# Mutating a nanobody against a bacterial DUF2849 domain-containing protein

Target sequence: MAKKTTGLHALTGNLLADGRVVFLAINGGWSDSLDIARLARGENDAAELEAEGAEAVRANVIVDPYLVEVEVGQGQLVPVELRERMRIRGPSVNLEFNSRPNGQAAIAA

Starting nanobody, numbered sequentially like the target: EVQLVESGGGLVQAGGSLRLSCVASGIDVDLINLAWYRQPPGNERDWVATIGLQKTQYADSVKGRFTVSRDNAKNTLYLQMNSLEPEDTATYYCWDDLNNIWGQGTLVTVSS

Structure prediction before any mutation:
């Protein structure tokens, strides 16, 4: 059912440690921000992202990796589908836990 | 076709500063995520900094010394490098995340 990807994609998943929604970042780490996510624009690049996801599962860093289509809107990257936009704002945000995700930059924009 | 061309490298003494430029053509720098990498002599490329659409991120080894910025009017990404150390010696590359395109690199040599 999934057709070949024809748009712009990022690799998402959930951190094994705390369940947070994350994306594979340009630096090779995982971030809760799409703004620095590594992108794929074709089957070969998408396969590279999926391979990184499989490796991260094997290393017990994330669970349930999958490609999510994204677009540039109003100067930022956002998921194309509404349910994915809701997912990054939803209950996976750990408001009660005081843990820091790996890969989070110290510098605010 | 998208091209990235780095410039601004050279020889500088430790403690000095350089500003590298990455001029883009075929795409607008304000619409893409861009990154700087560096390849020290005899080593693999290491990530240095990312400038996303709204956020920046730096490798720990360069935080506080390096700053990325973009100039949309010149379609150019900059890397301002201050307080340079010999360990910063490398060929510096800019990279376009959206198209997976690299520049040709510019050599920075920091002498002690």
């Amino acid at each position: 059912m999934a057709k070949k990807t024809t748009g712009l994609h990022a690799l998402t998943g959930n951190l094994l440690a705390d369940g947070r929604v994350v994306f594979l970042a340009i630096n090779g780490g995982w971030s809760d921000s799409l703004d620095i996510a590594r992108l794929a624009r074709g089957e070969n690049d998408a396969a590279e992202l999926e391979a990184e996801g499989a490796e991260a599962v094997r290393a017990n860093v994330i669970v349930d990796p999958y490609l999510v289509e994204v677009e540039v809107g109003q100067g930022q990257l956002v998921p194309v589908e509404l349910r994915e936009r809701m997912r990054i704002r939803g209950p996976s945000v750990n408001l009660e836990f005081n843990s820091r995700p790996n890969g989070q930059a110290a510098i605010a924009a | 076709e998208v091209q990235l061309v780095e410039s601004g490298g050279g020889l500088v003494q430790a403690g000095g500063s350089l500003r590298l430029s990455c001029v883009a053509s075929g795409i607008d720098v304000d619409l893409i995520n861009l990154a700087w990498y560096r390849q020290p002599p005899g080593n693999e490329r290491d990530w240095v900094a990312t400038i996303g659409l709204q956020k920046t991120q730096y490798a720990d080894s360069v935080k506080g010394r390096f700053t990325v910025s973009r100039d949309n009017a010149k379609n150019t990404l900059y890397l301002q490098m201050n307080s340079l150390e010999p360990e910063d010696t490398a060929t510096y590359y800019c990279w376009d995340d959206l198209n997976n395109i690299w520049g040709q690199g510019t050599l920075v040599t920091v002498s002690s």

All structures and binding effects described here were predicted by computation, and none was measured experimentally.

## p.Asp97Glu

The binder's Asp97, in CDR3, packed against target Ile26, Arg38 and Leu39 and hydrogen-bonded to the Leu39 backbone. With glutamate there, the candidate ranked far below the starting design and had no reliable binding pose. The charge was unchanged, so the extra length was the likely problem.

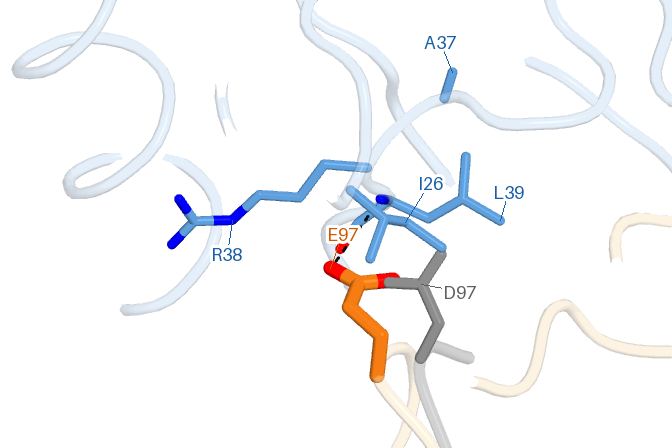
The site of p.Asp97Glu with target Ile26, Ala37, Arg38 and Leu39; close-ups show old side chains in gray, new ones in orange and target residues in blue. Dashes in these pictures mark polar contacts in a single prediction; the description keeps to bonds found in a majority of the models.

## p.Thr50Ser

Thr50, in the binder's CDR2, rested against target Ile26 and Ile36. Serine was expected to hurt greatly, and no convincing complex emerged. It keeps threonine's hydroxyl but lacks the methyl group, which probably helped fill the space by these isoleucines.

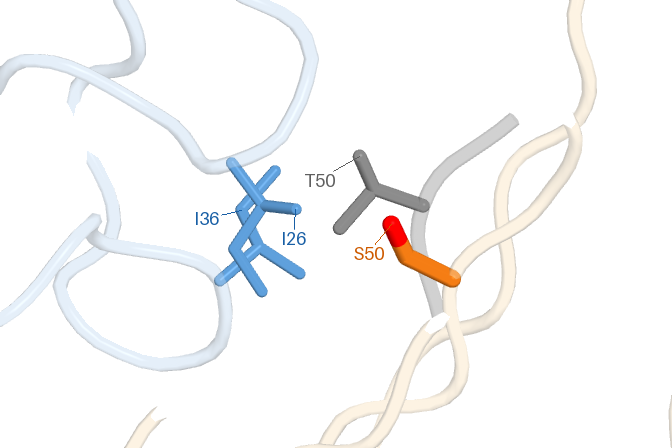
The p.Thr50Ser mutation beside target Ile26 and Ile36.

## p.Gly52Glu/p.Leu53Gln

In CDR2, Gly52 grazed target Asp35, while Leu53 hydrogen-bonded to that residue through its backbone and packed on target Gly75 and Gln76. The pair ranked far lower, with an uncertain pose. Added bulk and negative charge near Asp35 could have been responsible, as could losing leucine's nonpolar surface.

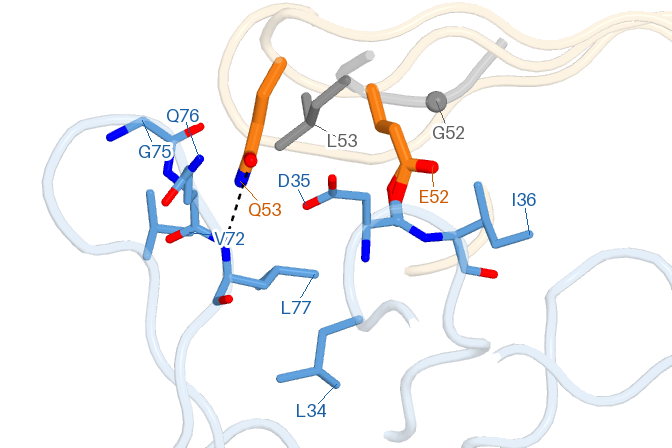
The p.Gly52Glu/p.Leu53Gln pair with target residues including Asp35, Gly75 and Gln76.

## p.Gly52Arg/p.Lys55Arg

This candidate replaced Gly52, at the edge of target Asp35, and CDR2's Lys55, which packed on target Asp35 and Ile36 and made a backbone hydrogen bond to Asp35. It ranked far lower and could not be placed reliably. Arginine's charge complements aspartate, so size may have mattered more, though neither mutation could be blamed individually.

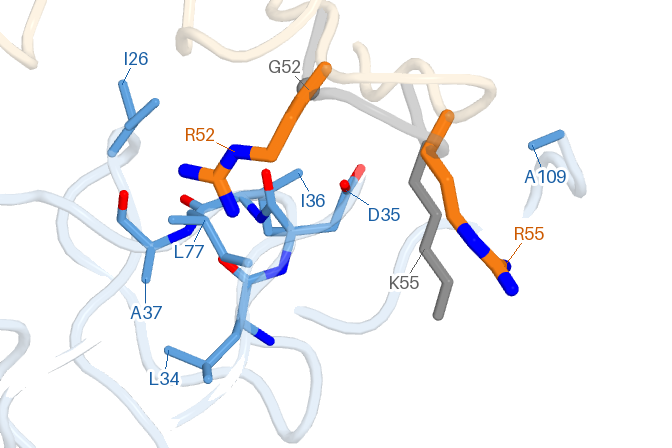
The p.Gly52Arg/p.Lys55Arg variant laid onto the earlier pose, near target Leu34, Asp35 and Ile36.

## p.Leu98Val

The binder's Leu98, in CDR3, packed against target Leu8. Valine ranked higher, and this candidate became the running best. The Leu8 contact survived, the pose shifted, and binder Asn100 gained packing against target Asp45. A shorter nonpolar side chain may have let the loop settle more snugly.

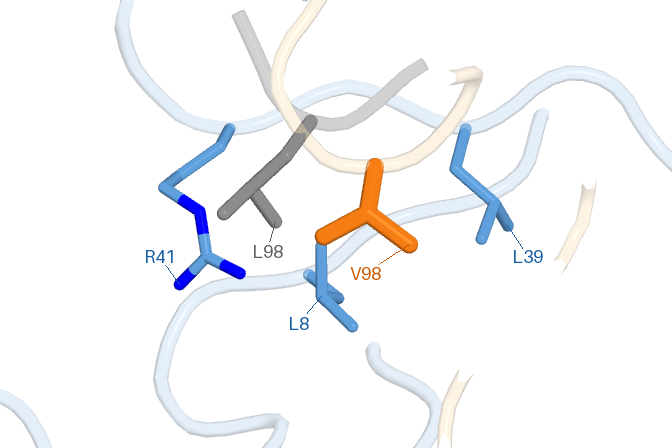
The p.Leu98Val mutation with target Leu8, Leu39 and Arg41.

## p.Asp28Ser

Asp28, in CDR1, had no lasting contact with the target. Serine ranked about level with the running best and was not kept. It made no stable contact either, suggesting that this position contributed little.

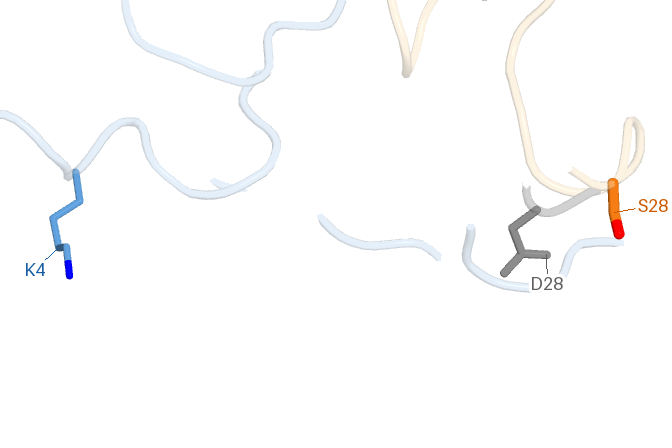
The site of p.Asp28Ser, shown with target Lys4.

## p.Thr50Met

Methionine replaced the binder's Thr50, which lay against target Ile26 and Ile36. The candidate ranked far lower and lacked a dependable pose. Since smaller serine had also fared badly, the site seemed to require threonine's compact, branched shape.

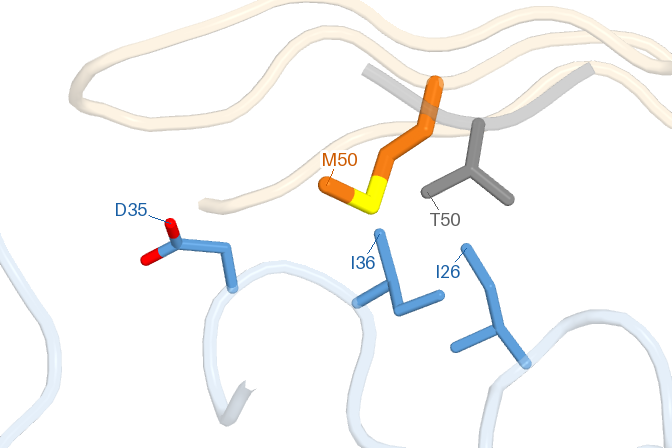
The p.Thr50Met mutation near target Ile26, Asp35 and Ile36.

## p.Leu53Ile

In the running best, Leu53 packed on target Val72, Gly75 and Gln76, with its backbone bonded to target Asp35. Its isomer isoleucine was expected to hurt substantially. All those contacts remained, so they did not explain the drop. Branching closer to the backbone may have strained the CDR2 loop.

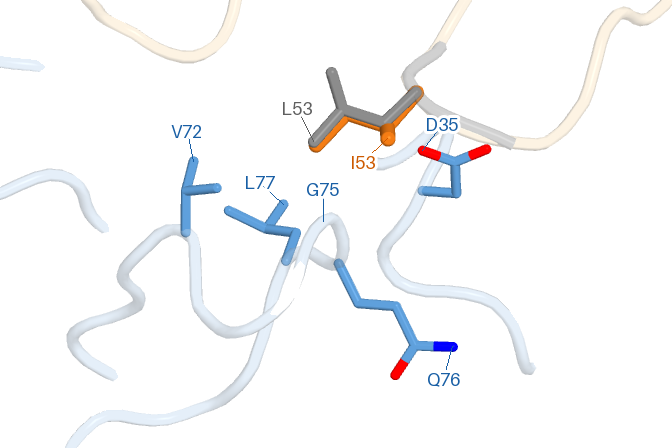
The p.Leu53Ile mutation with target Asp35, Val72, Gly75 and Gln76.

## p.Gly52Phe

Here the binder's Gly52, which only brushed target Asp35, became phenylalanine. The candidate fell far below the running best, and its pose was unreliable. Glycine has no side chain and permits unusual backbone angles, so the ring may have crowded the interface or distorted the loop.

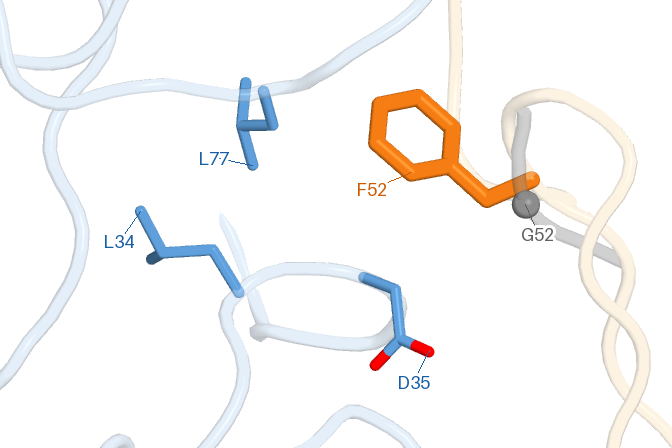
The p.Gly52Phe mutation near target Leu34, Asp35 and Leu77.

## p.Asn33Phe/p.Lys55Met

CDR1's Asn33 lightly touched target Ile26, Asp35, Ala37, Leu39 and Leu77. Binder Lys55 packed on target Ser33 and Ile36 and kept its backbone bond to Asp35. Together the mutations ranked far lower, leaving no credible pose. Phenylalanine may have been too large, or removing a positive charge near Asp35 may have been costly.

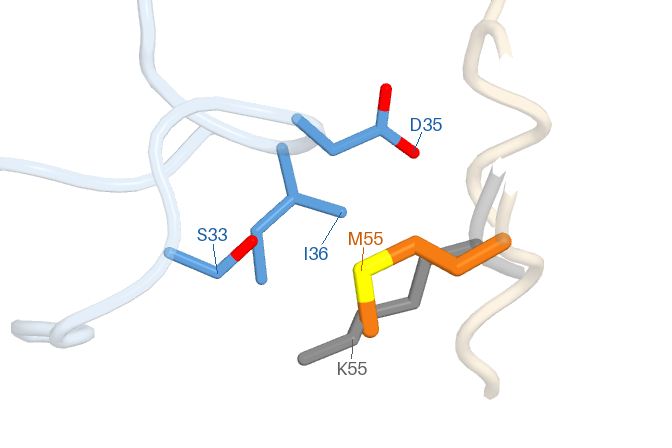
The p.Lys55Met mutation with target Ser33, Asp35 and Ile36.

## p.Gln57Leu

Gln57, in CDR2, leaned on target Ile36. Leucine was expected to hurt badly, and the binder's placement became uncertain. Although a nonpolar residue might seem a natural partner for isoleucine, this position probably needed a polar group.

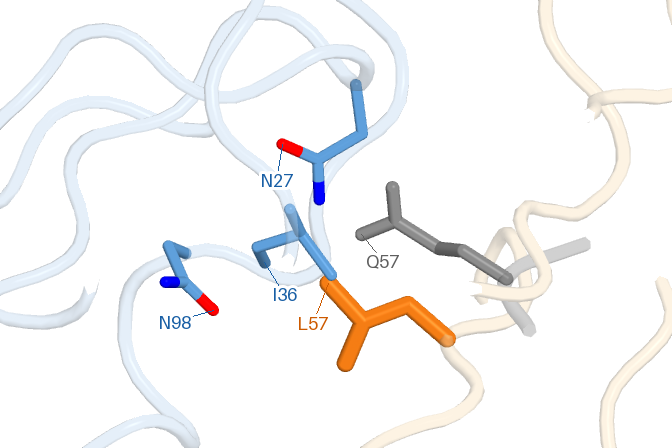
The p.Gln57Leu mutation with target Asn27, Ile36 and Asn98.

## p.Gly52Tyr

Tyrosine took the place of Gly52, which had slight contact with target Asp35. This candidate ranked far lower, without a trustworthy pose. Adding a hydroxyl to the ring brought no rescue, consistent with a lack of room or a need for glycine's flexibility.

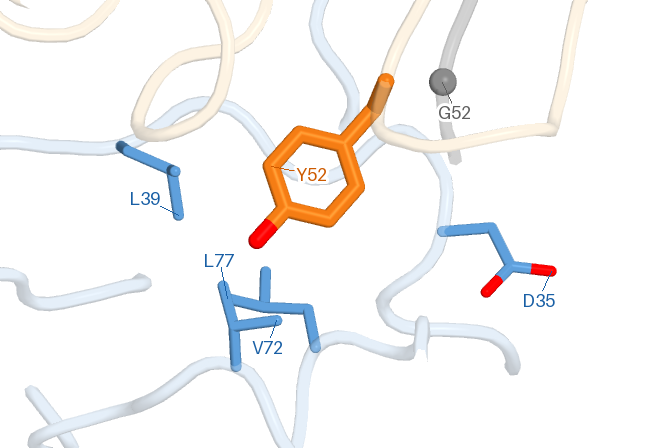
The p.Gly52Tyr mutation with target Asp35, Leu39, Val72 and Leu77.

## p.Asp97Glu alongside Val98

This mutation returned in the running best, where Asp97 still packed on target Ile26, Arg38 and Leu39 and bonded to the Leu39 backbone. It again ranked far lower, with no settled pose. Shortening the neighboring binder residue had apparently made no room for glutamate.

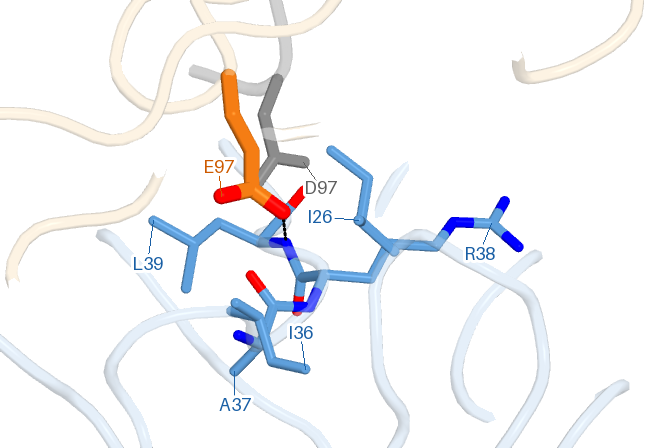
The p.Asp97Glu mutation among target Ile26, Ala37, Arg38 and Leu39.

## p.Leu31Thr

Leu31, in CDR1, made only glancing contact with target Val72. Threonine left the ranking essentially unchanged and was not carried forward. It touched Val72 just as lightly, so this peripheral position seemed tolerant.

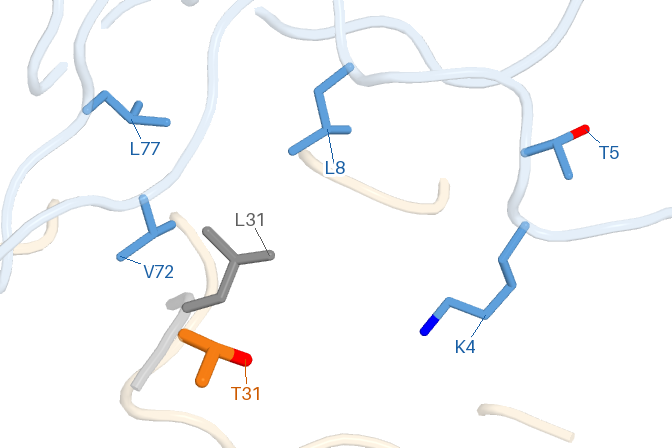
The p.Leu31Thr mutation with target residues including Leu8, Val72 and Leu77.

## p.Gly52Tyr/p.Gln54Tyr

Gly52 skimmed target Asp35, while CDR2's Gln54 bonded to Asp35 through its own backbone and also to the backbone of target Gly75. With tyrosine at both positions, the candidate ranked far lower and had no reliable pose. Tyr52 alone had done likewise, so little could be learned about position 54.

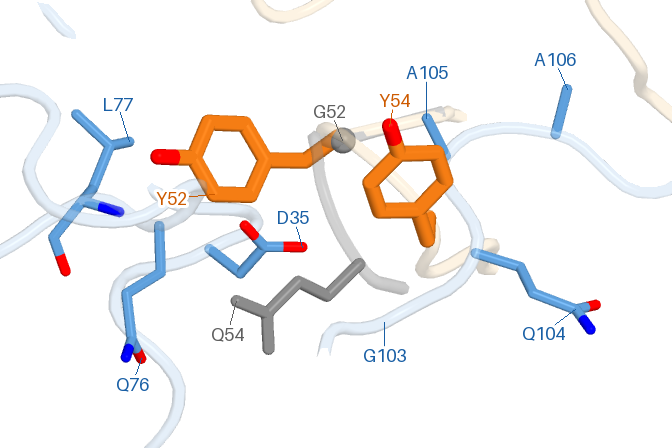
The p.Gly52Tyr/p.Gln54Tyr variant laid onto the earlier pose, with target Asp35, Gln76 and Leu77.

## p.Asp97Asn/p.Asn99Tyr

In CDR3, Asp97 packed on target Ile26, Arg38 and Leu39 and bonded to the Leu39 backbone, while Asn99 scarcely reached target Arg41. The pair was expected to help and became the running best.

The pose shifted. Asn97 retained the old contacts and added a hydrogen bond to the backbone of target Ala37, and Tyr99 packed against Arg41. Asparagine is about aspartate's size but can donate hydrogen bonds, and an aromatic ring suits arginine's flat, charged end. Either mutation, or both, could have supplied the gain.

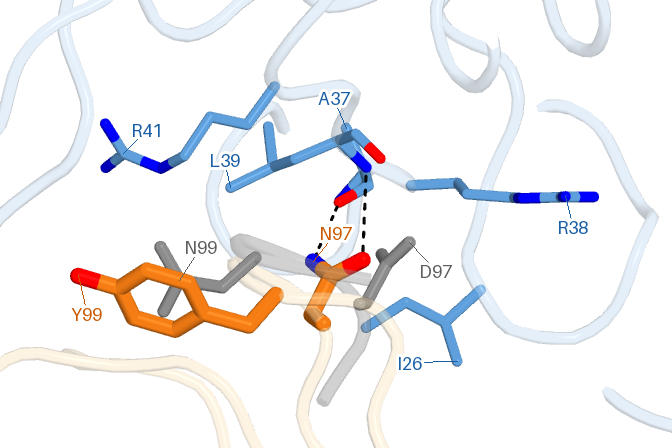
The p.Asp97Asn/p.Asn99Tyr pair with target Ile26, Ala37, Arg38, Leu39 and Arg41.

## p.Asn33Ser

In the new running best, binder Asn33 hydrogen-bonded to the backbone of target Asp35. Serine ranked higher and was carried forward. It made the same bond, so the contacts offered no clear explanation, though a smaller polar residue may have fitted more easily.

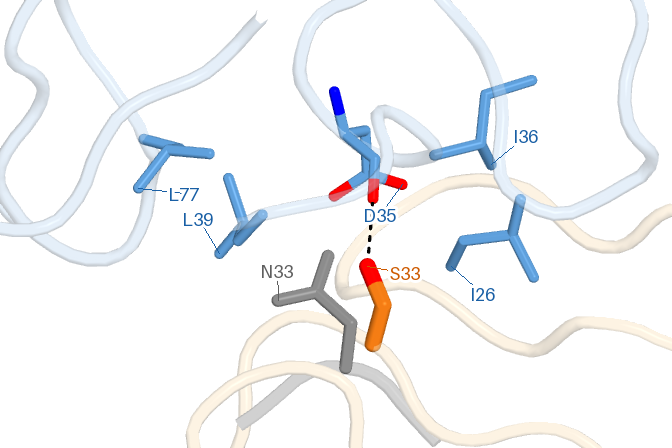
The p.Asn33Ser mutation with target residues including Ile26, Asp35 and Leu39.

## p.Gln57Asp

By now, the binder's Gln57 only brushed target Asn27 and Ile36. Aspartate was expected to help, and it joined the running best. Asp57 hydrogen-bonded to Asn27 and packed on Ile36, although binder Ser33 lost its bond to the target's Asp35 backbone. A short hydrogen-bond acceptor probably suited Asn27, an interaction leucine could not have offered.

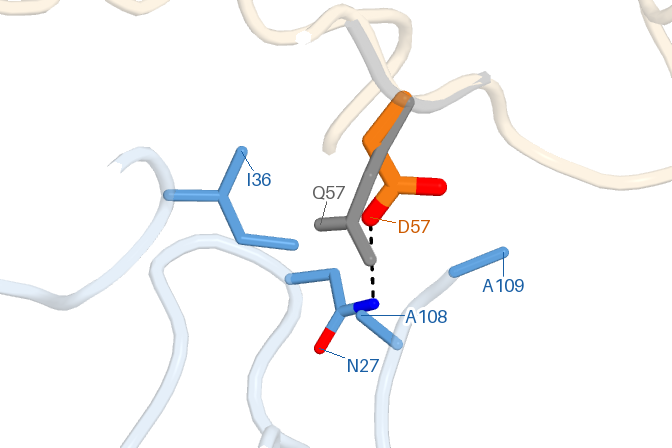
The p.Gln57Asp mutation with target Asn27 and Ile36, the old binder laid onto the new pose.

## p.Ser33Glu

The binder's Ser33 lay in light contact with target Ile26, Asp35, Ala37 and Leu39. Glutamate ranked far lower and was dropped. Its negative charge sat close to Asp35, while binder Ile32 lost its packing on target Val72 and binder Thr50 lost its packing on target Ile36. Repulsion and added bulk probably disturbed the surrounding interface.

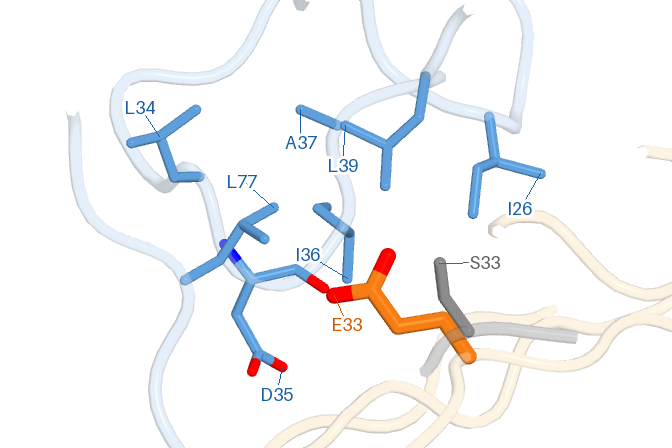
The p.Ser33Glu mutation with target residues including Ile26, Asp35 and Ile36.

## The final design and what the target favored

The best design carried p.Asn33Ser/p.Gln57Asp/p.Asp97Asn/p.Leu98Val/p.Asn99Tyr. It ranked far higher than the starting nanobody, and its interface was predicted with confidence.

Final sequence: EVQLVESGGGLVQAGGSLRLSCVASGIDVDLISLAWYRQPPGNERDWVATIGLQKTDYADSVKGRFTVSRDNAKNTLYLQMNSLEPEDTATYYCWDNVYNIWGQGTLVTVSS

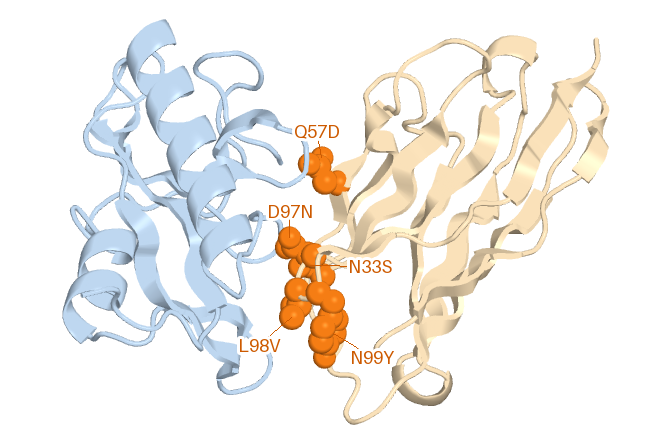
The final complex, with the target in pale blue, the binder in pale orange and side chains that differ from the start as orange spheres.

The predictions favored close fit against the target's loops. In CDR2, the backbones of Leu53, Gln54 and Lys55 hydrogen-bonded to target Asp35, and Leu53 packed on target Val72, Gly75 and Gln76. This loop did best with glycine at 52 and leucine at 53, flanked by threonine at 50 against target Ile26 and Ile36 and aspartate at 57 facing target Asn27. Binder Ile32, Trp47 and Trp95 packed on target Val72, Asn27 and Ile26, respectively, but were never varied.

In CDR3, the predictions favored a short polar residue at 97 to bond with the backbone of target Ala37 and Leu39, and compact valine at 98 against target Leu8. Binder Asn100 held target Asp45. Tyr99 helped only as part of a pair, so far as was tested, and its Arg41 contact was not among the final design's main ones. In CDR1, position 33 did best with a small, neutral side chain.

The predictions argued against bulky residues at binder position 52, glutamate at 33 or 97, and leucine at 57. Even modest swaps, such as serine at 50 or isoleucine at 53, were expected to hurt greatly, suggesting that this target demanded the right shape as much as the right chemistry.